Engineer: The target is bS18, a protein of the small ribosomal subunit, here from Desulfomicrobiaceae; the sequence may cover just one domain.
Target sequence: MSQPKRKFTPRKKFCRFCDNPELPLNYKNPDVLADFITERGKIIASRVTGTCAKHQRALTREIKRARQMALLYYTATHSTDVLKKSKI
The binder is a nanobody of 125 residues, numbered straight along the chain rather than by an antibody scheme.
Starting binder: QVQLVESGGGLVQAGGSLRLSCAASGRTYSIMKIGWFRQAPGKEREFVAAISWISGRTYYADSVKGRFTISRDNAKNTVYLQMNSLKPEDTAVYYCAADTRGSGREFKESNMNYWGQGTQVTVSS

In silico complex, binder last:
Amino acid sequence: MSQPKRKFTPRKKFCRFCDNPELPLNYKNPDVLADFITERGKIIASRVTGTCAKHQRALTREIKRARQMALLYYTATHSTDVLKKSKI
Amino acid sequence: QVQLVESGGGLVQAGGSLRLSCAASGRTYSIMKIGWFRQAPGKEREFVAAISWISGRTYYADSVKGRFTISRDNAKNTVYLQMNSLKPEDTAVYYCAADTRGSGREFKESNMNYWGQGTQVTVSS
């Protein structure tokens, strides 16, 4: 079996949420949501993650909900752990 | 549907360094977190370090912070554990483990659903 080259079909996407419906996509699971945001709290683009349009909209909505419920934090004081609430 | 193969274990003197590799294959796009656990003789398997597959965020057990560094080579689907300033108490079988279920940052053994076979690290005094 030869090592794969960079010959992926350019438009083929593998959306994790389509492939695994049990993967939690809701504000009550901020650990999952945090994997899709940068240290500054920006949502990572779907072309980078492979997330389909439907799930990207849901992901965006749930991240915004998690921020409103103080379950995701976007301050630079905790750049590697957006799950912890600030003492401030 | 994810296969993990560790390499790089061996015997090293205290104060020395060793680099472990974990090659992931199969449905690697499903990985959320991947990292390392270790089990010393007579002890429970414990978390060492992990990296978020997508964001690159890293996590370390307190006992290894400042000495161990986890990293990922995106092109090779390989995760590395650079172990510096090794101590005899670092002697253990090191296991690569992956979470595809989104179990969060609570790095319990039960939250990881794919495991490698392990590689022995022995640190002599």
Which part of the target does it face?

Analyst: A mixed surface of helices and loops. The target offers acidic residues (Asp19, Asp31, Asp35), a basic one (Arg16), and greasy ones such as Phe14, Leu23, Val32, Phe36 and Ile37. Computed interface scores, not measured affinities, decide how each trial is labelled here, and the structures are modelled too.

Engineer: What does the starting binder do there?

Analyst: In CDR1, binder Tyr29 lies against target Phe14 and Asp19 and hydrogen-bonds to Asp19, while its backbone bonds to Arg16. Binder Met32 covers Leu23, Asp35 and Phe36, and Lys33 forms a salt bridge with Asp35. In CDR2, Ser52 hydrogen-bonds to Asp35, Ile54 rests on Arg16 and Phe36, and Arg57 bonds to the backbone of Ala34. In CDR3, the backbone of Thr100 bonds to Asn20, and Arg105 pairs with Asp81.

Engineer: Trial 1 makes two CDR2 substitutions in the starting binder, Ile54→Tyr and Arg57→His. How do they fare?

Analyst: Together they are predicted to be strongly damaging, so the start remains the running best. Ile54 had covered target Arg16 and Phe36, and Arg57 had held the backbone of Ala34. With Tyr54 and His57 the model settles on no reliable placement, so no new contacts can be read. One possible reason is that the bulkier Tyr54 fits poorly, but the pair can't be separated.

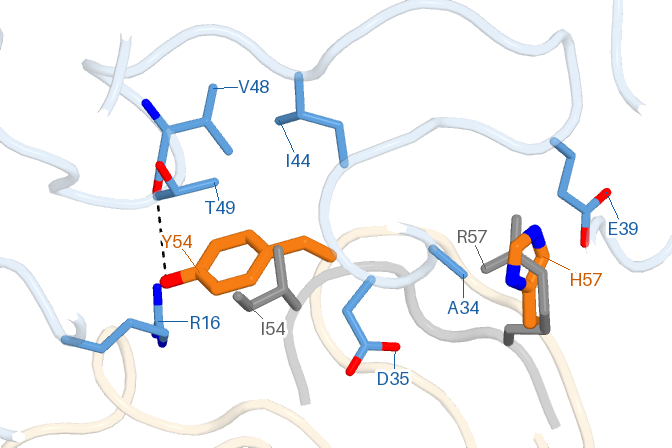
Close-up of Arg57→His and Ile54→Tyr, with the old side chains gray, the new ones orange, and target residues including Arg16, Ala34 and Asp35 blue. Here and below, any dashes link polar atoms that lie close in one sampled model; the discussion ignores those that don't recur across predictions.

Engineer: Trial 2 pairs Lys33→Val in CDR1 with Arg105→Tyr in CDR3, again on the starting binder. What is the outcome?

Analyst: This pair is predicted to be tolerated, with no real change, and it isn't carried forward. Val33 loses the salt bridge to target Asp35 and finds no lasting contact. Arg105 had paired with Asp81 and touched Leu83; Tyr105 instead covers Asp31, Val32 and Asp35 and hydrogen-bonds to Asp35. Binder Ser55 also gains a hydrogen bond to Asp35. The likely reading is that these new contacts offset the lost charge pairs.

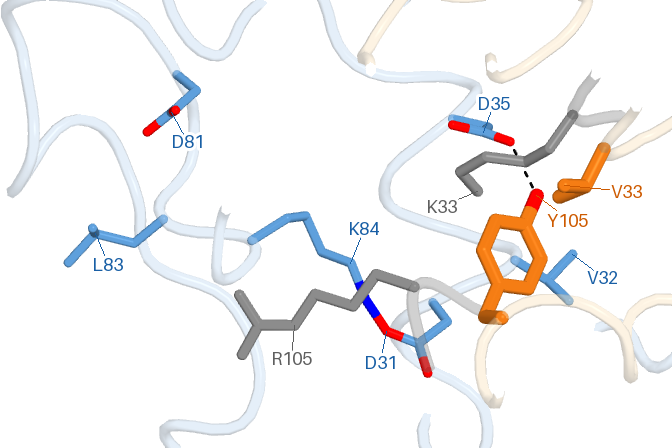
Close-up of Arg105→Tyr and Lys33→Val, with target residues including Asp31, Asp35, Asp81 and Leu83.

Engineer: Trial 3 puts Arg57→Gly in CDR2 and Arg101→Leu in CDR3 of the same running best. What happens?

Analyst: Strongly damaging is the prediction, and the start stays in place. Arg57 had bonded to the backbone of target Ala34, whereas Arg101 had only grazed Asn20, Leu23 and Pro24. The model gives no dependable pose for the variant. Glycine has no side chain to replace arginine's hydrogen bond, which may contribute, though the share owed to Leu101 is unknown.

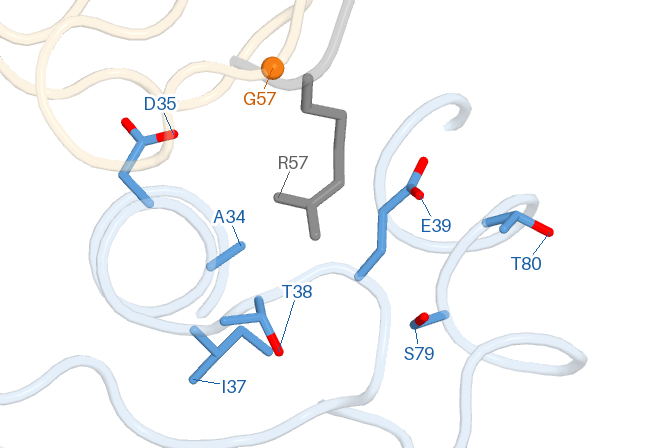
Close-up of Arg57→Gly, with target residues including Ala34, Asp35 and Ile37.

Engineer: Trial 4 changes Ser30→Leu in CDR1 and Arg101→Asn in CDR3. Do they help or hurt the starting binder?

Analyst: They are predicted to be advantageous as a pair, and both carry forward in a new running best. Ser30 had touched target Arg16 only in passing; Leu30 now lies against it, and neighboring Tyr29 does too. Asn101 replaces the loose contacts of Arg101 with a hydrogen bond to Asn20. The larger nonpolar side chain at 30 and the compact polar one at 101 both seem to suit their surroundings, but this trial can't divide the credit.

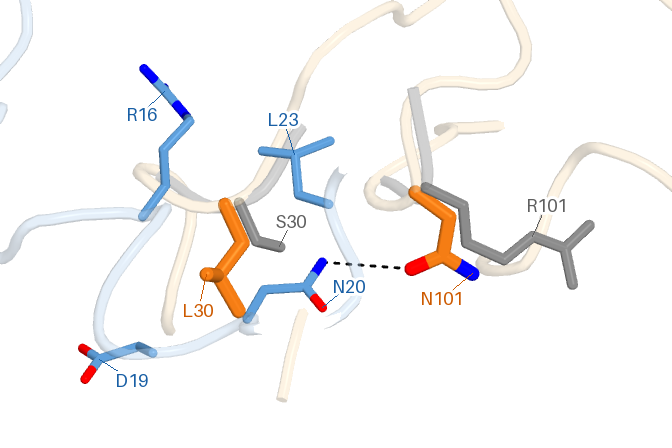
Close-up of Arg101→Asn and Ser30→Leu, with target residues Arg16, Asp19, Asn20 and Leu23.

Engineer: On that running best, trial 5 makes two CDR3 substitutions, Thr100→Val and Arg105→Ile. Is the new pair an improvement?

Analyst: Yes, the pair is predicted to be advantageous, and Val100 and Ile105 join Leu30 and Asn101 in the running best. Val100 keeps the backbone hydrogen bond to target Asn20, which doesn't depend on the side chain. Arg105 gives up salt bridges with Asp31 and Asp81, while Ile105 keeps the contact with Leu83. The contacts alone don't explain the gain; they suggest only that the charge at 105 is dispensable.

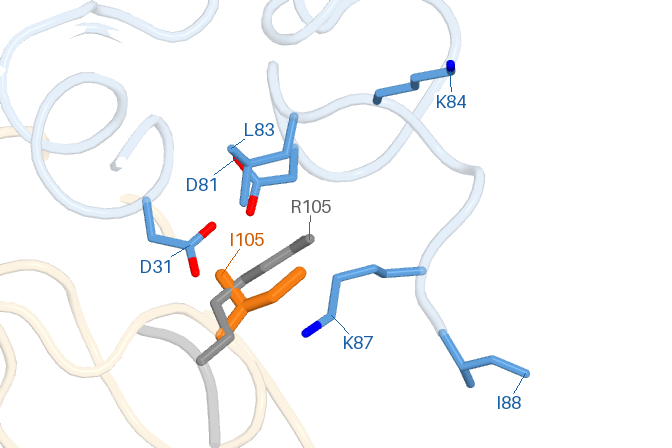
Close-up of Arg105→Ile, with target residues including Asp31, Asp81 and Leu83.

Engineer: Trial 6 is a single substitution in CDR1, Leu30→Val. How does the smaller side chain do?

Analyst: It is predicted to be damaging, so Leu30 stays. Leucine lies against target Arg16, while valine only skims Arg16 and Asp19. Binder Tyr29 also loses its packing against Arg16. Since nothing else changes, the loss belongs to this substitution, and valine's shorter reach is the probable cause.

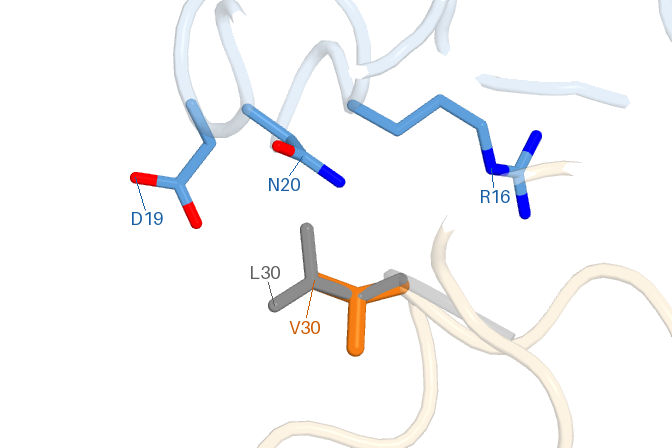
Close-up of Leu30→Val, with target residues Arg16, Asp19 and Asn20.

Engineer: Trial 7 combines Ser52→Gly in CDR2 with Gly104→Pro in CDR3. What does the prediction say?

Analyst: The combination is predicted to be damaging, and neither substitution is kept. Ser52 had hydrogen-bonded to target Asp35; Gly52 has no side chain to do so and makes no lasting contact. Position 104 merely brushes Asp31 before and after. The lost hydrogen bond is a plausible cause, though proline's rigidity could also matter.

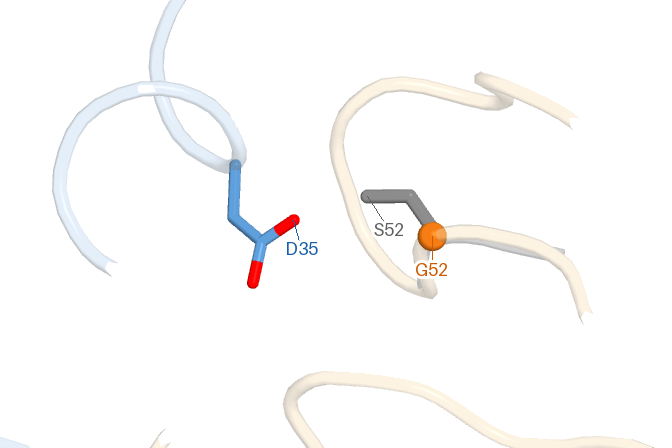
Close-up of Ser52→Gly, with target residue Asp35.

Engineer: Trial 8 brings Tyr59→Phe, at the CDR2 end, together with Gly102→Arg in CDR3. What is their effect on the running best?

Analyst: A strongly damaging one, by prediction, so both are dropped. Tyr59 had only a slight contact with target Asp35, and Gly102 had slight ones with Leu23 and Val32. The variant has no trustworthy pose. Tyrosine to phenylalanine is a small change, whereas Arg102 puts a large charged side chain near greasy residues; that may be the heavier burden, but the pairing leaves it unproven.

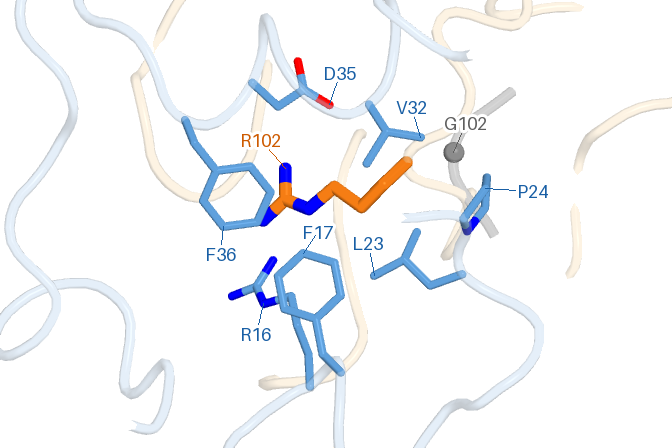
Close-up of Gly102→Arg, the variant laid onto the earlier design's pose, with target residues including Leu23, Val32 and Phe36.

Engineer: Trial 9 sets Leu30→Trp in CDR1 beside Ser55→His in CDR2. Do the larger rings fit?

Analyst: Not according to the model: the pair is predicted to be strongly damaging, and Leu30 and Ser55 remain. Leu30 had rested on target Arg16, and Ser55 had lightly touched Asp35, Ile37 and Ile44. No reliable pose emerges for Trp30 and His55. Both side chains are much larger than those they replace, so crowding is a reasonable guess, at one position or both.

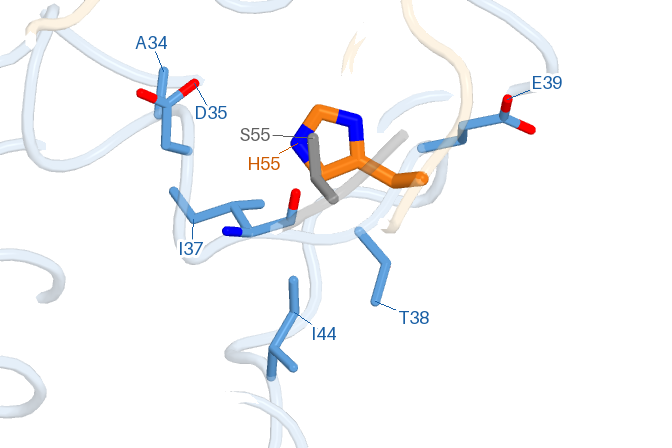
Close-up of Ser55→His, with target residues including Asp35, Ile37 and Ile44.

Engineer: In trial 10, two CDR3 glycines change: Gly102→Val and Gly104→Leu. What becomes of the loop?

Analyst: The double substitution is predicted to be strongly damaging, and both glycines stay. Gly102 had made faint contact with target Leu23 and Val32, and Gly104 with Asp31. The model no longer places the binder with confidence. Adding side chains where there were none may crowd or stiffen the loop, but which glycine matters more is unclear.

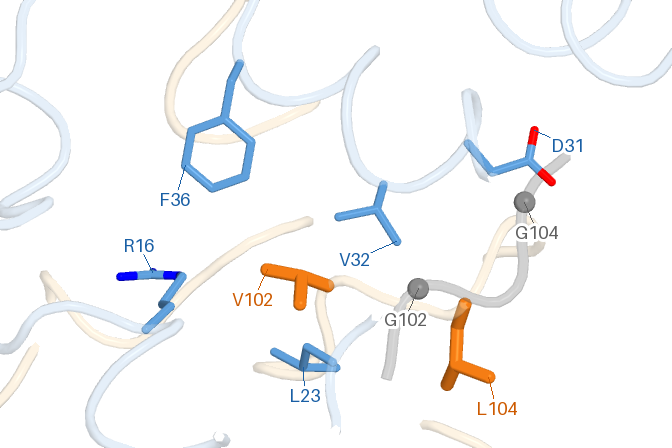
Close-up of Gly102→Val and Gly104→Leu, with target residues including Leu23, Asp31 and Val32.

Engineer: Trial 11 joins Tyr29→Arg in CDR1 to Ser52→Tyr in CDR2. Could a positive charge serve near target Asp19?

Analyst: The charge does find Asp19, yet the pair is predicted to be strongly damaging and isn't kept. Arg29 forms that salt bridge and still touches Phe14, but it loses Tyr29's contacts with target Arg16, including the backbone hydrogen bond. Tyr52 trades a hydrogen bond to Asp35 for one to Asp31. The whole pose shifts: binder Arg27 loses its salt bridge with Asp19, Met32 leaves Phe36, and Lys33 pairs with Asp31. Like charges at binder Arg29 and target Arg16 may be part of the problem.

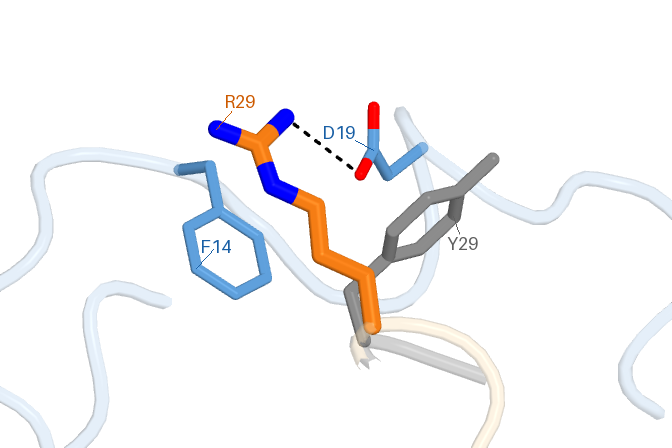
Close-up of Tyr29→Arg, the old binder laid onto the new pose, with target residues Phe14 and Asp19.

Engineer: Trial 12 isolates position 59 with Tyr59→Val. What does it show?

Analyst: It is predicted to be damaging, so Tyr59 stays. The contacts don't explain why: tyrosine only grazes target Asp35, while Val59 gains a firmer contact with Ile88. An added nonpolar contact evidently isn't enough here.

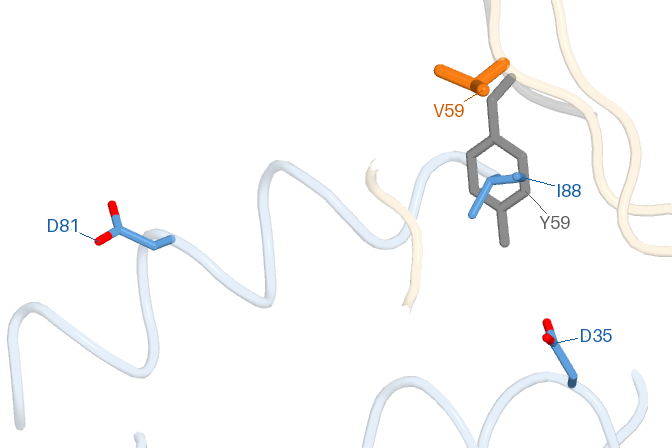
Close-up of Tyr59→Val, with target residues Asp35, Asp81 and Ile88.

Engineer: Trial 13 makes Tyr29→His in CDR1 and Arg57→Ser in CDR2. Is histidine an adequate stand-in?

Analyst: Only in part, it seems; the pair is predicted to be damaging and is left out. His29 keeps its contacts with target Phe14 and Arg16 and its hydrogen bonds, but no longer lies against Asp19. Ser57 loses the bond to the backbone of Ala34 and touches nothing lastingly. Serine is much shorter than arginine, so lost reach at 57 is a likely contributor.

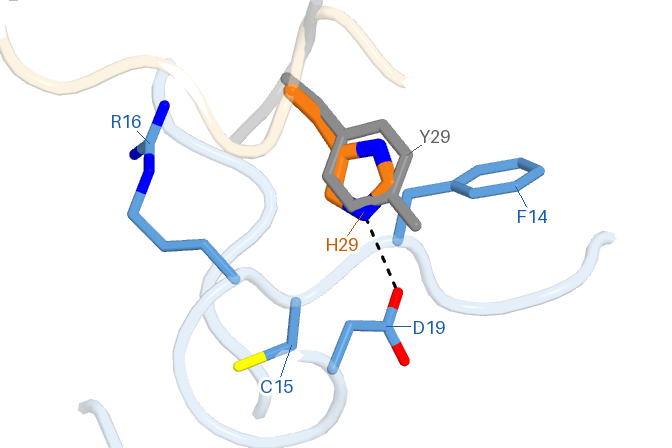
Close-up of Tyr29→His, with target residues Phe14, Cys15, Arg16 and Asp19.

Engineer: Trial 14 changes two CDR1 residues, Tyr29→Ser and Met32→Tyr. How does the running best take that?

Analyst: Badly, with a strongly damaging prediction, and both original residues stay. Tyr29 had engaged target Phe14, Arg16 and Asp19, and Met32 had covered Leu23, Val32, Asp35 and Phe36. No pose can be relied on afterward. Serine is too small to replace the tyrosine's broad contact, which may explain some of the loss; the effect of Tyr32 can't be separated.

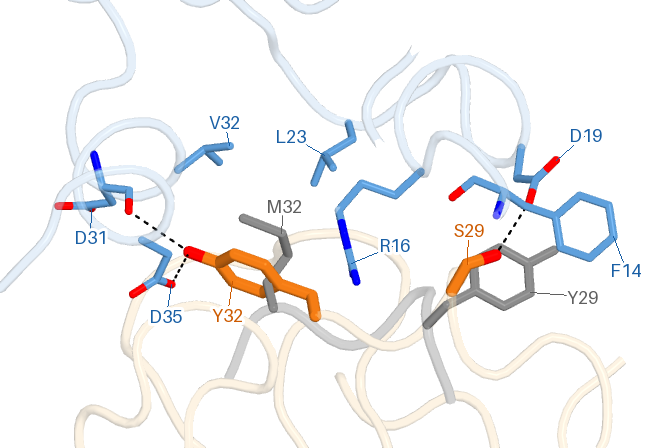
Close-up of Met32→Tyr and Tyr29→Ser, with target residues including Phe14, Arg16, Leu23 and Asp35.

Engineer: Trial 15 pairs Arg57→Ile in CDR2 with Ile105→Thr in CDR3. What follows?

Analyst: The result is predicted to be strongly damaging, so Arg57 and Ile105 hold their places. Arg57 had bonded to the backbone of target Ala34, and Ile105 had rested on Leu83. The variant yields no credible pose. Isoleucine can't form a side-chain hydrogen bond, a probable handicap at 57, while Thr105 may add to the harm.

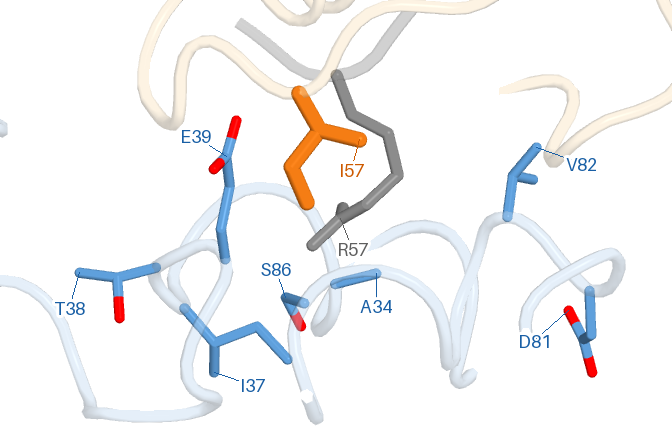
Close-up of Arg57→Ile, with target residues including Ala34, Ile37 and Val82.

Engineer: Trial 16 has Ser55→Ala in CDR2 and Gly102→Phe in CDR3. What is predicted?

Analyst: Another strongly damaging outcome, and the running best is unchanged. Ser55 had touched target Asp35, Ile37 and Ile44 lightly, and Gly102 had done the same with Leu23 and Val32. The model finds no firm placement. Ser55→Ala is a modest trim, so the bulk of Phe102 is the likelier culprit, though that is inference.

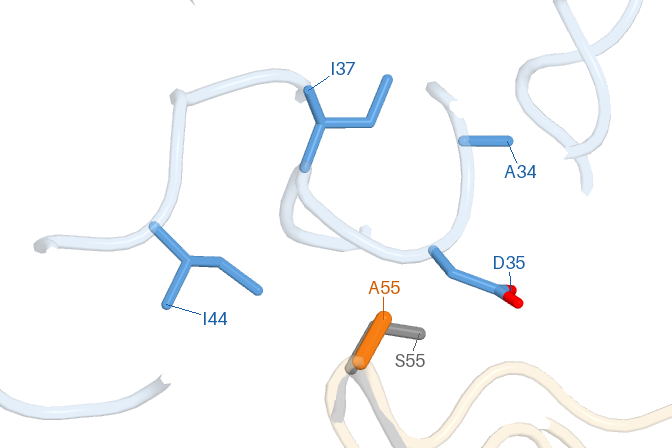
Close-up of Ser55→Ala, with target residues Ala34, Asp35, Ile37 and Ile44.

Engineer: Trial 17 is Ser55→Asn alone, in CDR2. What does it do?

Analyst: This substitution is predicted to be advantageous, and Asn55 enters the running best. Where Ser55 made only light contact, the Asn55 side chain hydrogen-bonds to the backbone of target Ala34, Asp35 and Ile37 and lies against Asp35. Binder Arg57 also gains contact with Val82, while Ile54 gives up Ile44. Asparagine's longer polar side chain probably accounts for the gain.

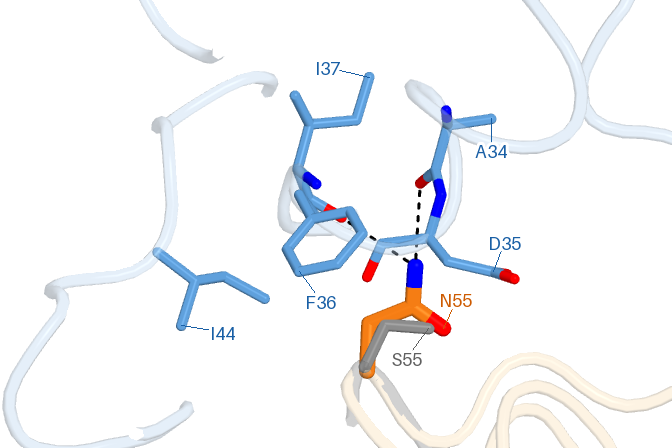
Close-up of Ser55→Asn, with target residues including Ala34, Asp35 and Ile37.

Engineer: Which design is the overall best, and how far has it come?

Analyst: The one from trial 17. It carries Ser30→Leu, Ser55→Asn, Thr100→Val, Arg101→Asn and Arg105→Ile, and is predicted to be far better than the start. Whether it binds in reality is unknown.
Final binder: QVQLVESGGGLVQAGGSLRLSCAASGRTYLIMKIGWFRQAPGKEREFVAAISWINGRTYYADSVKGRFTISRDNAKNTVYLQMNSLKPEDTAVYYCAADVNGSGIEFKESNMNYWGQGTQVTVSS

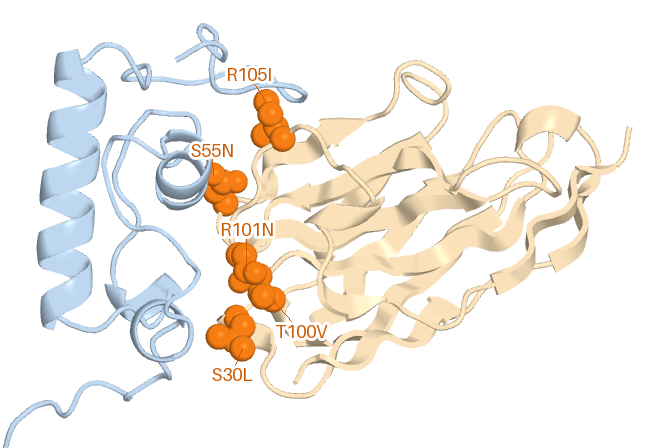
The whole final complex, with the target pale blue, the binder pale orange, and the side chains that differ from the start as orange spheres.

Engineer: So what does this target want from a binder?

Analyst: In CDR1, the predictions favor Tyr29, an aromatic residue that also hydrogen-bonds, against target Phe14, Arg16 and Asp19; arginine, histidine and serine all came out worse, though always in pairs. They favor leucine at 30, where valine alone is worse and tryptophan fails in company. Met32 covers the greasy patch around Leu23 and Phe36. Lys33 answers Asp35, yet its loss was tolerated alongside Tyr105.

Engineer: And the other two loops?

Analyst: In CDR2, they favor a small polar residue at 52 for Asp35, Ile54 against Arg16 and Phe36, and asparagine at 55 to hold the target's backbone. Arg57 reaches the backbone of Ala34; all four replacements tried fared worse, each alongside another change. Tyr59 is best kept, for reasons the contacts don't show. In CDR3, the favored pattern is a backbone bond from 100 and asparagine at 101, both to Asn20, with no need for a charge at 105.

Engineer: What should a designer avoid?

Analyst: The predictions advise against side chains at glycines 102 and 104, bulk at 30, and short or nonpolar replacements for Arg57. They also caution against chasing a single salt bridge: Arg29 gains one and the design still falls, while Ile105 gives up two in a pair that rises.